# An Acidic Edge and a Greasy Neighbor: Antibody Recognition of Coatomer Subunit Zeta

A glutamate at the start of a helix sets the character of this site. It closes a short acidic run, and apolar residues lie close by, so a binder must satisfy charge and grease side by side. The target is coatomer subunit zeta from *Zea mays*, part of the coat of COPI transport vesicles. Structures and outcomes alike are computed, not measured, and no experiment has checked them.

Target: METFPSVKNILLLDSEGKRVAVKYYSDGWPTLSAKLAFEKSVFAKTQKANAGTDAEIVMFDGQIVVYKFIQDLHFFVTGGEEENELILASVLQGFSDAVERLLKLSSLY

Starting antibody Fv: VH: EVQLVESGGGLVQPGGSLRLSCAASGFDLSRYAMSWVRQAPGKGPEWVANIFAGGSRKHYVDSVKGRFTISRDNAKNSLYLQMNSLRAEDTAVYYCARLLVTRGSLDYWGQGTLVTVSS VL: DIQMTQSPSSLSASVGDRVTVTCRASEFISDQLNWYQQKPGKAPKVLIYAVNKLQSGVPSRFSGSGSGTDFTLTISSLQPEDFATYYCQQTYSSKLTFGQGTKLEIK

Folding the sequences together gives this model.
């Protein structure tokens, strides 16, 4: 269990930076206002990112944010600056894979 | 097509310095993490350093910390390895490689440049 | 540091044989394990990532399995182009350690 990453939050935002799904695991954002401010800031910081085939990594407020875009969906995983970027990226990949599976299952019906 | 071309290798005395370059083409280097990997004669690969897309996150194998610096110049689409205080055990072929962070894999490698550290 | 130990160090096999190569991590690495192939005079080439996912363009005769600390690469029916050295690599720590390699030679 000590080898499991310390994920602080997982975010799915739309192309306007609005919440689609969010989960905060850290008490570093104690209020909704703090959470929304973080989401607005991280969206703004990553807005210029070009569509790539892989995830990107930025340092933001002393934290690691790993993110990728799939069409209009913006996926983010945040960890502390001491975390391994590649593990955080694997969590991001699992998150985006799960969302894509749900969307494909939805379209079958 | 993705290509990576290393240069800057050569013969250098112990304690000397070299700067390796890696020219990328066929992709935007600023969007990817990059690695240096070296391979001593008759040995397996040894990972040396990573630099992530933002450029501020870097990691090194312990044996080169304080002596080697990985850097990137996004305007030139190029990766660098500054090697100082070179030692005989640094003798190797040095490869640059693209790191896919969602896979943790090195999906494209250059052909390598030989660094020989010898008196 | 996480050490990766491969076994065997070398083996001889014939075209058509089924071959397995093992890789053991000194500590838990989950599924953060890749396999590479290297031919003389060439850079390594990734075959498999995340234990069992084939890199694009890699023939389906290559497969991977394992979790935690023990991992296996299998070639189901050797072809002449498969004679090479194979390396595992962990991605669980920020220091991306390779195994020492397994050389696969023609019998």

The glutamate is E85, and the run before it is E81, E82, E83 and N84. Binder residues carry the prefix H: (heavy chain) or L: (light chain), target residues carry none, and numbering is sequential along each chain. In the starting design, H:R57 forms a salt bridge with E85, H:F52 packs against I57 and L86, and the H3 loop runs along D54 and A55. Each design below is compared with the best so far, called the reference.

## 1. H:G55→S with H:V101→L

The way I see it, H:G55→S together with H:V101→L is a predicted gain for binding. In CDR-H2, G55 has no steady contact, while S55 packs against M59. In CDR-H3, residue 101 keeps its backbone hydrogen bond to D54 and its packing on A55 and I57, but leucine gives up valine's contacts with L86 and A89. H:H59 and H:T102 also lose packing, on E85 and Q93. The contact list therefore doesn't explain the gain, and the two mutations are not separated. Both are carried forward in the new reference.

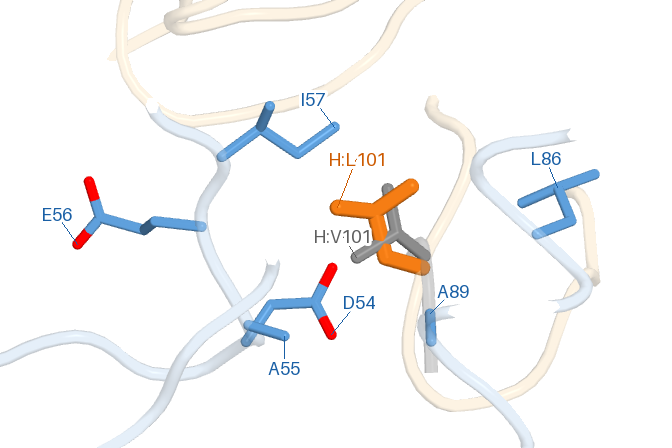
H:V101→L beside D54, A55, I57, L86 and A89, with the old side chain gray, the new one orange and target residues blue. The close-ups each come from a single predicted structure, whose polar contacts are dashed; some don't hold up in repeat predictions, and the text doesn't count them.

## 2. H:F52→L, H:R57→G and L:S94→L

Binding verdict, H:F52→L, H:R57→G and L:S94→L in the binder: much worsened, by prediction. In the reference, H:F52 packs on I57, E85 and L86. H:R57 packs on M59, I64 and E85, bonds through its side chain to the backbone of E81 and E83, and forms the salt bridge with E85. L:S94 only grazes N84. The model places none of the replacements reliably, so their contacts can't be read. Glycine has no side chain to offer E85, a likely part of the loss. The reference stands.

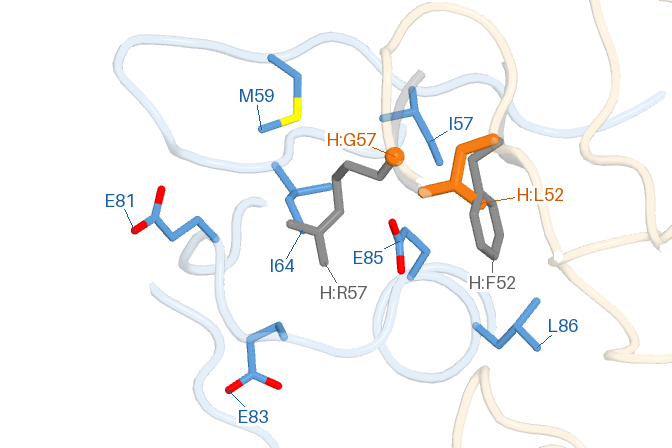
H:R57→G and H:F52→L, laid onto the earlier pose, near I57, M59, E81, E83, E85 and L86.

## 3. H:R57→H with L:L96→V

Carrying H:R57→H and L:L96→V, the binder is, in relation to the reference, impaired in predicted binding. H57 still packs on M59 and hydrogen-bonds to E85, but the salt bridge, the bonds to the E81 and E83 backbone and the packing on I64 are gone. In CDR-L3, V96 merely brushes L86, where leucine packs. Histidine is shorter than arginine and often uncharged, which probably suits E85 less well, though L:V96 may share the blame. The reference is unchanged.

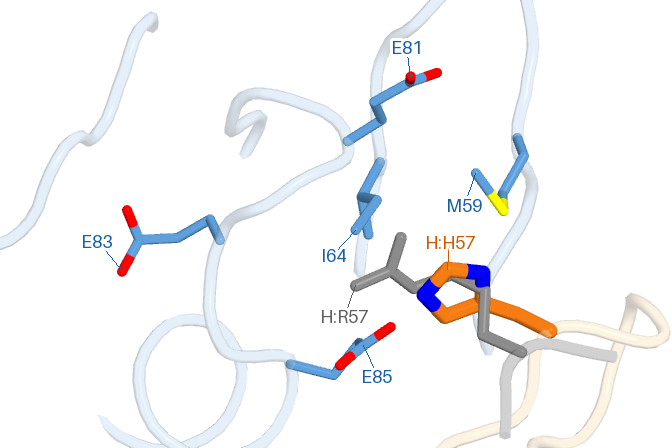
H:R57→H facing M59, I64, E81, E83 and E85.

## 4. H:A53→L with H:L101→F

Note: H:A53→L with H:L101→F is expected to weaken the complex with the target severely. Contacts at the mutated positions actually grow. L53, in CDR-H2, packs on E56 and I57, which alanine scarcely reaches. F101 keeps leucine's contacts and adds V66, E85, L86 and A89. Meanwhile H:Y32 loses D54, H:F52 loses I57 and H:S55 loses M59. The added bulk may be crowding out these neighbors, but the pair can't be split. Neither mutation is kept.

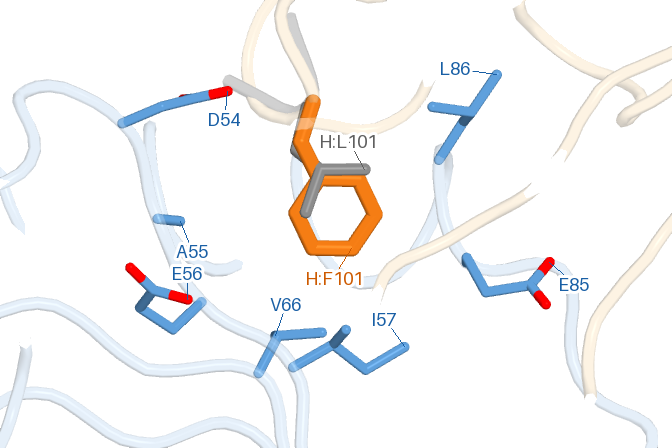
H:L101→F among D54, A55, I57, V66, E85 and L86.

## 5. H:S55→R with H:L101→F

What H:S55→R and H:L101→F produce, where the target is concerned, is far weaker predicted binding. The reference has S55 packed on M59, and L101 held by its backbone bond to D54 and its packing on A55 and I57. Neither new side chain is placed with confidence, so the contacts give no explanation. Phenylalanine at 101 now appears in two poor designs with different partners, which hints that its size is unwelcome without proving it. The reference stays as it is.

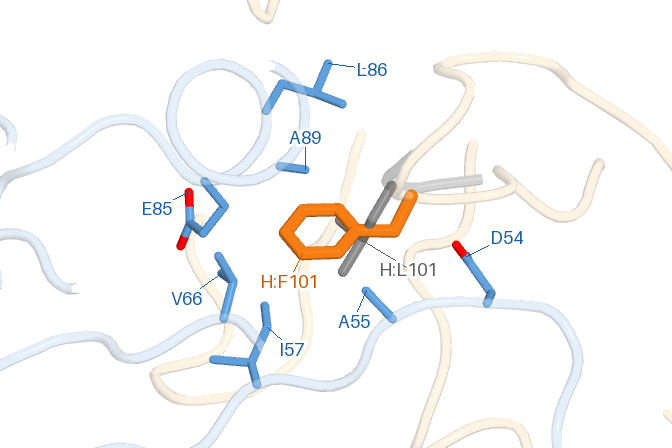
H:L101→F near D54, A55, I57, L86 and A89.

## 6. H:Y32→W with L:Y92→F

What happens to binding with H:Y32→W and L:Y92→F is that it is predicted to go down. In CDR-H1, W32 still packs on D54 but loses tyrosine's hydrogen bond to T53. In CDR-L3, F92 retains everything: its bond to N84 comes from the backbone, so losing the hydroxyl doesn't touch it, and the ring still packs on I87. H:L101 and H:T102 even gain packing. The missing T53 bond is the one visible deficit, too little to settle the cause. The reference holds.

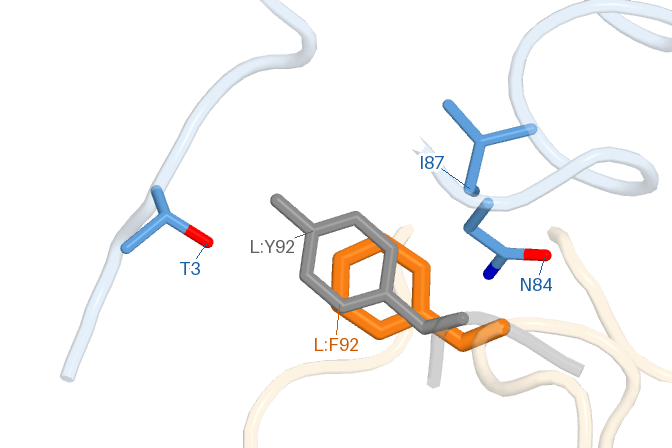
L:Y92→F beside N84 and I87, with T3 nearby.

## 7. H:L101→W, L:Y92→T and L:S93→T

The way I see it, the trio H:L101→W, L:Y92→T and L:S93→T is a large predicted loss for binding. It alters the leucine on A55 and I57, the tyrosine on I87 and a serine that just grazes N84. No replacement has a dependable position in the model. Tryptophan is much larger than leucine and may not fit beside A55 and I57, but three simultaneous changes leave this open. None is carried forward.

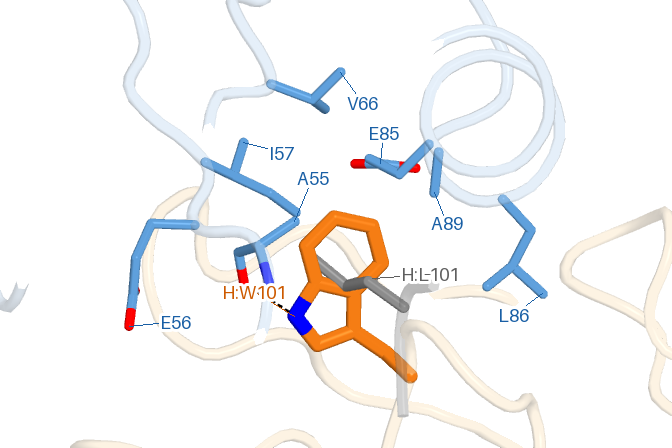
H:L101→W near A55, I57, V66, L86 and A89.

## 8. H:R57→Q with L:S94→Y

Binding verdict, H:R57→Q and L:S94→Y in the binder: predicted to be far worse. Q57 keeps only a side-chain bond to the backbone of E81. The bond to E83, the salt bridge and the packing on M59, I64 and E85 all vanish. Y94 does pack on N84, which serine hardly meets, but H:Y32 loses its bond to T53 and L:Q32 its packing on I87. Glutamine is neutral, so it can't replace arginine's charge pairing with E85, a plausible main cost. The reference remains.

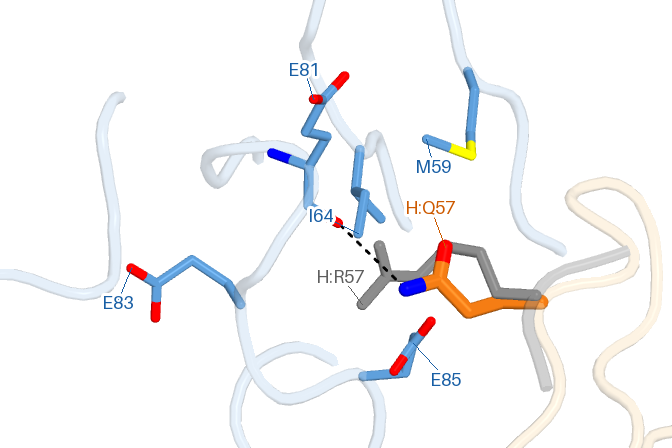
H:R57→Q facing M59, I64, E81, E83 and E85.

## 9. H:R57→Y with L:K53→R

Carrying H:R57→Y and L:K53→R, the binder is, in relation to the reference, badly impaired in predicted binding. Tyrosine replaces the arginine that serves E81, E83 and E85. In CDR-L2, arginine replaces a lysine that barely reaches D97 and keeps its positive charge. The model commits to no position for either. Tyrosine brings an aromatic ring but no positive charge for E85, which probably hurts. The reference is retained.

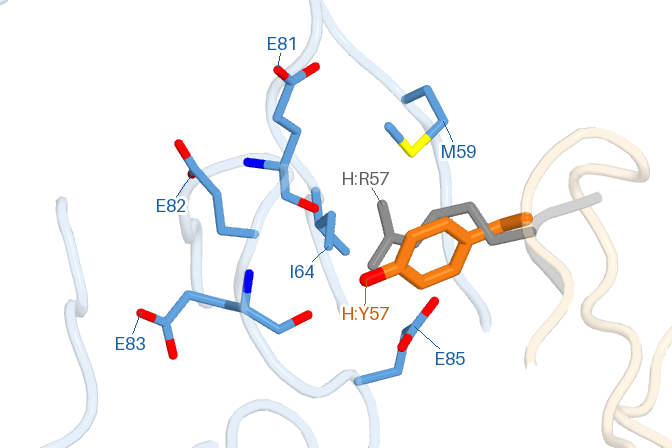
H:R57→Y, laid onto the earlier pose, near M59, I64, E81, E83 and E85.

## 10. H:L100→K, H:G104→Y and L:S93→N

Note: H:L100→K, H:G104→Y and L:S93→N together are expected to weaken the complex with the target greatly. L100 packs on D54, G104 lightly touches L86, and L:S93 does the same to N84. The new contacts can't be read with confidence. A lysine near D54 looks sensible by charge, so the bulk of tyrosine in place of glycine is one possible culprit, though nothing isolates it. All three are dropped.

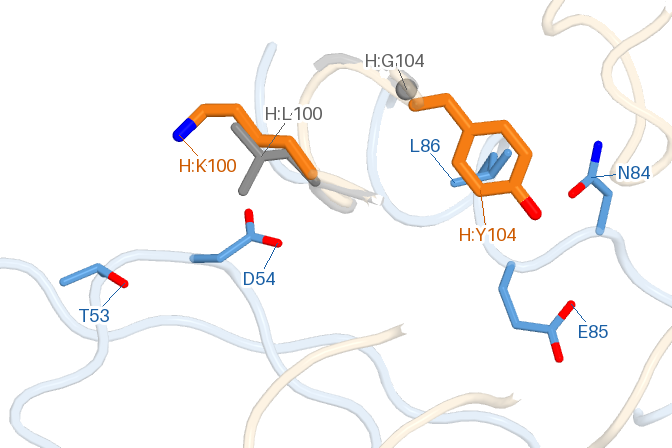
H:G104→Y and H:L100→K, laid onto the earlier pose, near T53, D54, N84, E85 and L86.

## 11. H:F52→A, H:L101→K and H:T102→I

What H:F52→A, H:L101→K and H:T102→I produce, where the target is concerned, is much weaker predicted binding. F52 covers I57, E85 and L86, L101 packs on A55 and I57, and T102 bonds to D54 through both backbone and side chain. The replacements have no trustworthy pose. Lysine's charge is poorly matched to A55 and I57, one likely contributor among three. The reference is kept.

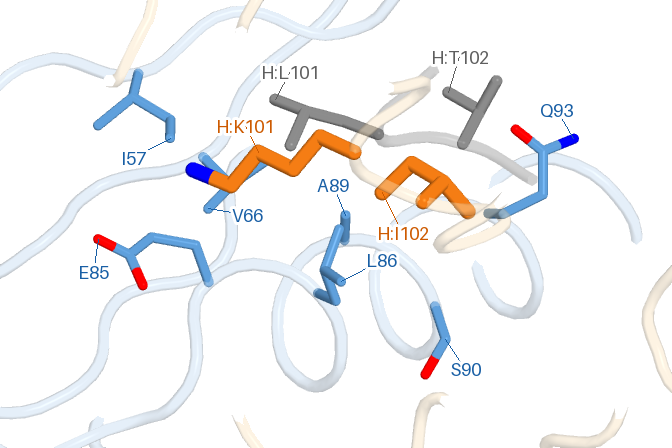
H:L101→K and H:T102→I, laid onto the earlier pose, near I57, L86, A89 and Q93.

## 12. H:Y32→H with H:H59→I

What happens to binding with H:Y32→H and H:H59→I is that it is predicted to go down sharply. H32 holds neither the T53 bond nor the D54 packing of tyrosine. I59, in CDR-H2, loses histidine's hydrogen bond to E85. H:T102 gains packing on Q93, small compensation. Isoleucine's apolar side chain can't hydrogen-bond to a glutamate, which may account for part of the drop. Neither mutation advances.

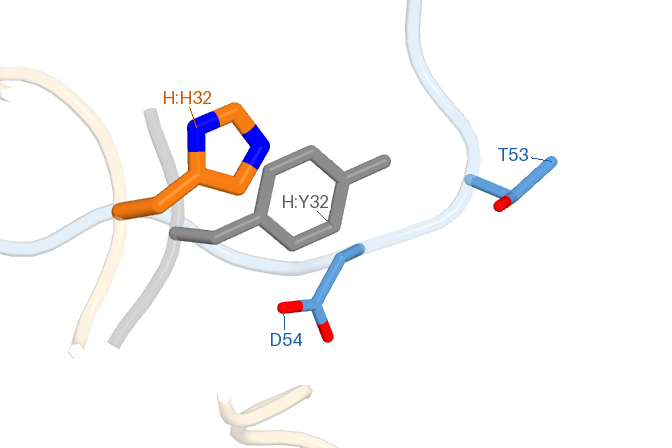
H:Y32→H beside T53 and D54.

## 13. H:G54→A with H:L99→M

The way I see it, H:G54→A together with H:L99→M is a heavy predicted loss for binding. Locally, little changes: A54 touches I57 as faintly as glycine does, and M99 packs on L86 as leucine does. Elsewhere H:Y32 loses D54 and L:Q32 loses I87, while H:L101 gains A89 and H:T102 gains Q93. These contacts don't explain so large a fall. The reference is untouched.

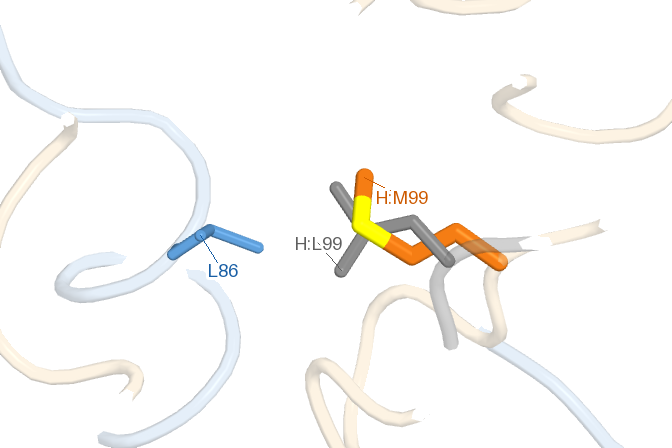
H:L99→M against L86.

## 14. H:F52→K with H:L101→W

Binding verdict, H:F52→K and H:L101→W in the binder: greatly worsened, by prediction. The mutations replace the ring on I57, E85 and L86 and the leucine on A55 and I57, and neither newcomer is confidently placed. Lysine could appeal to E85, but its charge is a poor substitute for an aromatic ring against I57 and L86. Tryptophan at 101 may contribute as well. The reference stays.

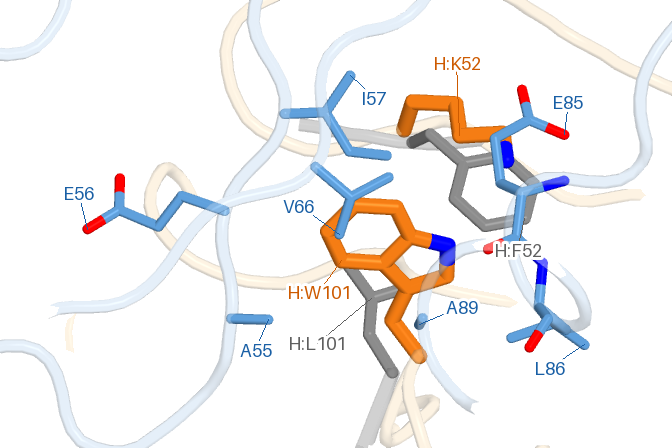
H:L101→W and H:F52→K, laid onto the earlier pose, near A55, I57, E85, L86 and A89.

## 15. H:Y32→T, H:L100→S and L:K95→Q

Carrying H:Y32→T, H:L100→S and L:K95→Q, the binder is, in relation to the reference, about unchanged in predicted binding. T32 has no steady contact, so the T53 bond and D54 packing go. S100 just skims D54 and L86. L:95 has no steady contact in either form. H:T102 trades packing on A55 for a side-chain bond to that residue's backbone, which may offset some of the loss. The reference is not replaced.

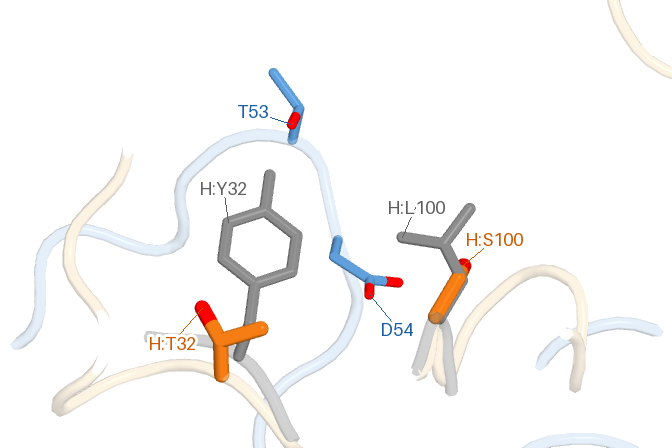
H:L100→S and H:Y32→T beside T53 and D54.

## 16. H:Y32→T, H:L100→S and H:R103→K

Note: H:Y32→T, H:L100→S and H:R103→K are expected to leave the complex with the target roughly unchanged. T32 again lacks steady contacts, and S100 only skims D54. Position 103 touches nothing steadily as arginine or lysine. H:T102 again bonds to the A55 backbone, and L:T91 gains packing on L86, which together may balance the losses. The reference still stands.

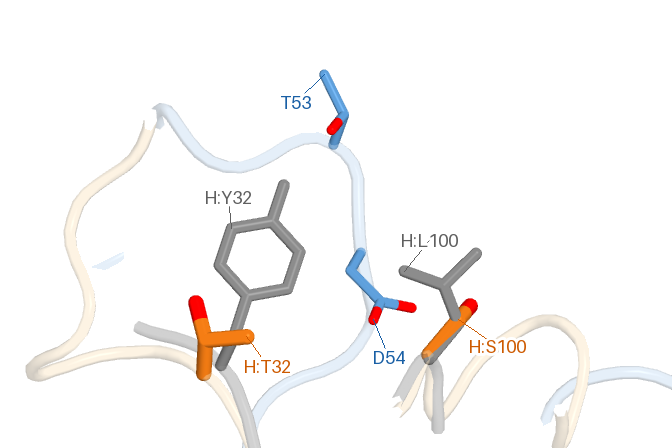
H:Y32→T and H:L100→S beside T53 and D54.

## 17. H:L99→V with L:T91→D

What H:L99→V and L:T91→D produce, where the target is concerned, is far weaker predicted binding. V99 only brushes D54 and L86, where leucine packs on L86. D91 keeps a faint touch on L86 and loses the one on N84. H:Y32 loses both T53 and D54, despite new packing by H:L101 and H:T102. Aspartate puts a negative charge near the target's acidic run, a probable handicap, though V99 may matter too. Both are discarded.

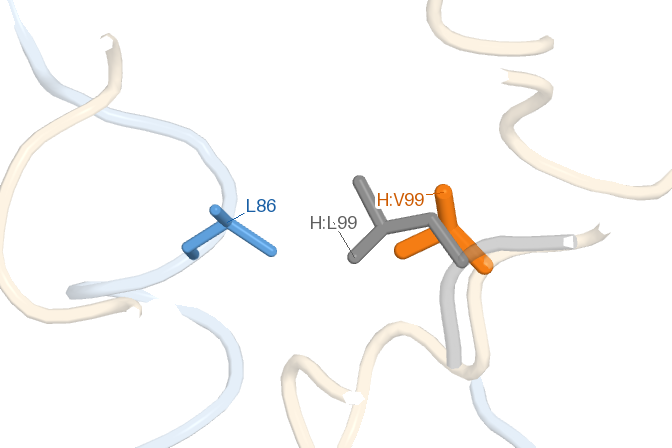
H:L99→V against L86.

## 18. H:A53→G, H:G54→E and L:S94→K

What happens to binding with H:A53→G, H:G54→E and L:S94→K is that it is predicted to go up. G53 gives up a faint touch on I57, while E54 packs on I57 and M59. K94 packs on N84 and bonds through its side chain to the backbone of E82. H:R57 keeps its salt bridge with E85 but not its packing there, and H:F52 loses L86. Lysine's positive charge suits the acidic run, a likely help, though the three mutations are not separated. All three enter the reference.

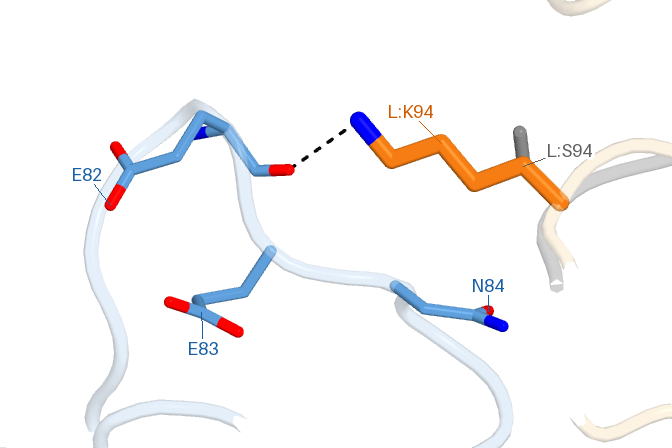
L:S94→K near E82, E83 and N84.

## The best design

The last design is the overall best, and its binding is predicted to be far stronger than the starting antibody's. It carries H:A53→G, H:G54→E, H:G55→S, H:V101→L and L:S94→K.

Final antibody Fv: VH: EVQLVESGGGLVQPGGSLRLSCAASGFDLSRYAMSWVRQAPGKGPEWVANIFGESSRKHYVDSVKGRFTISRDNAKNSLYLQMNSLRAEDTAVYYCARLLLTRGSLDYWGQGTLVTVSS VL: DIQMTQSPSSLSASVGDRVTVTCRASEFISDQLNWYQQKPGKAPKVLIYAVNKLQSGVPSRFSGSGSGTDFTLTISSLQPEDFATYYCQQTYSKKLTFGQGTKLEIK

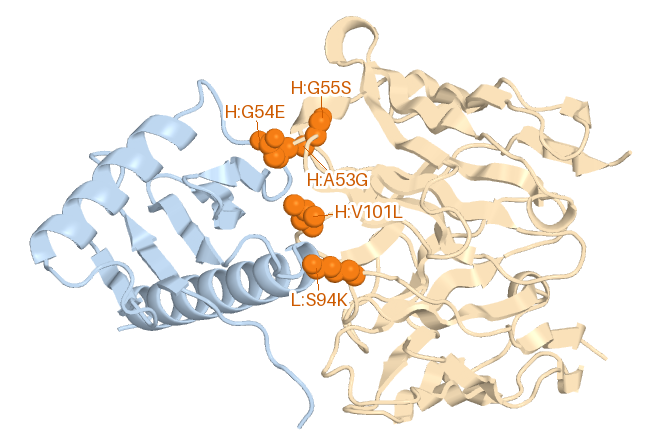
The whole final complex, target pale blue and binder pale orange, with side chains that differ from the start as orange spheres.

## What this target wants from a binder

The predictions favor a long, positively charged side chain at H:57, facing E85 and the backbone of E81 and E83. Glycine, histidine, glutamine and tyrosine all fall short there, each alongside other mutations. Lysine at L:94 appears to extend the same logic to E82 and N84, whereas leucine and tyrosine appear only in failing designs.

Against I57 and L86, the predictions favor an aromatic ring at H:52 and leucine at H:99. At H:101 they favor a mid-sized aliphatic residue, with leucine in the better design than valine. Phenylalanine, tryptophan and lysine at H:101 occur only in designs that drop sharply, always in company. A hydrogen-bonding side chain at H:59 looks worth keeping for E85, on the evidence of one paired change.

H:32 and H:100 seem more forgiving, since threonine and serine together cost little, though tryptophan and histidine at H:32 come with losses. What to avoid, then, is losing the positive charge opposite E85, adding negative charge at L:91, and forcing bulk or charge into the H3 contact with A55 and I57.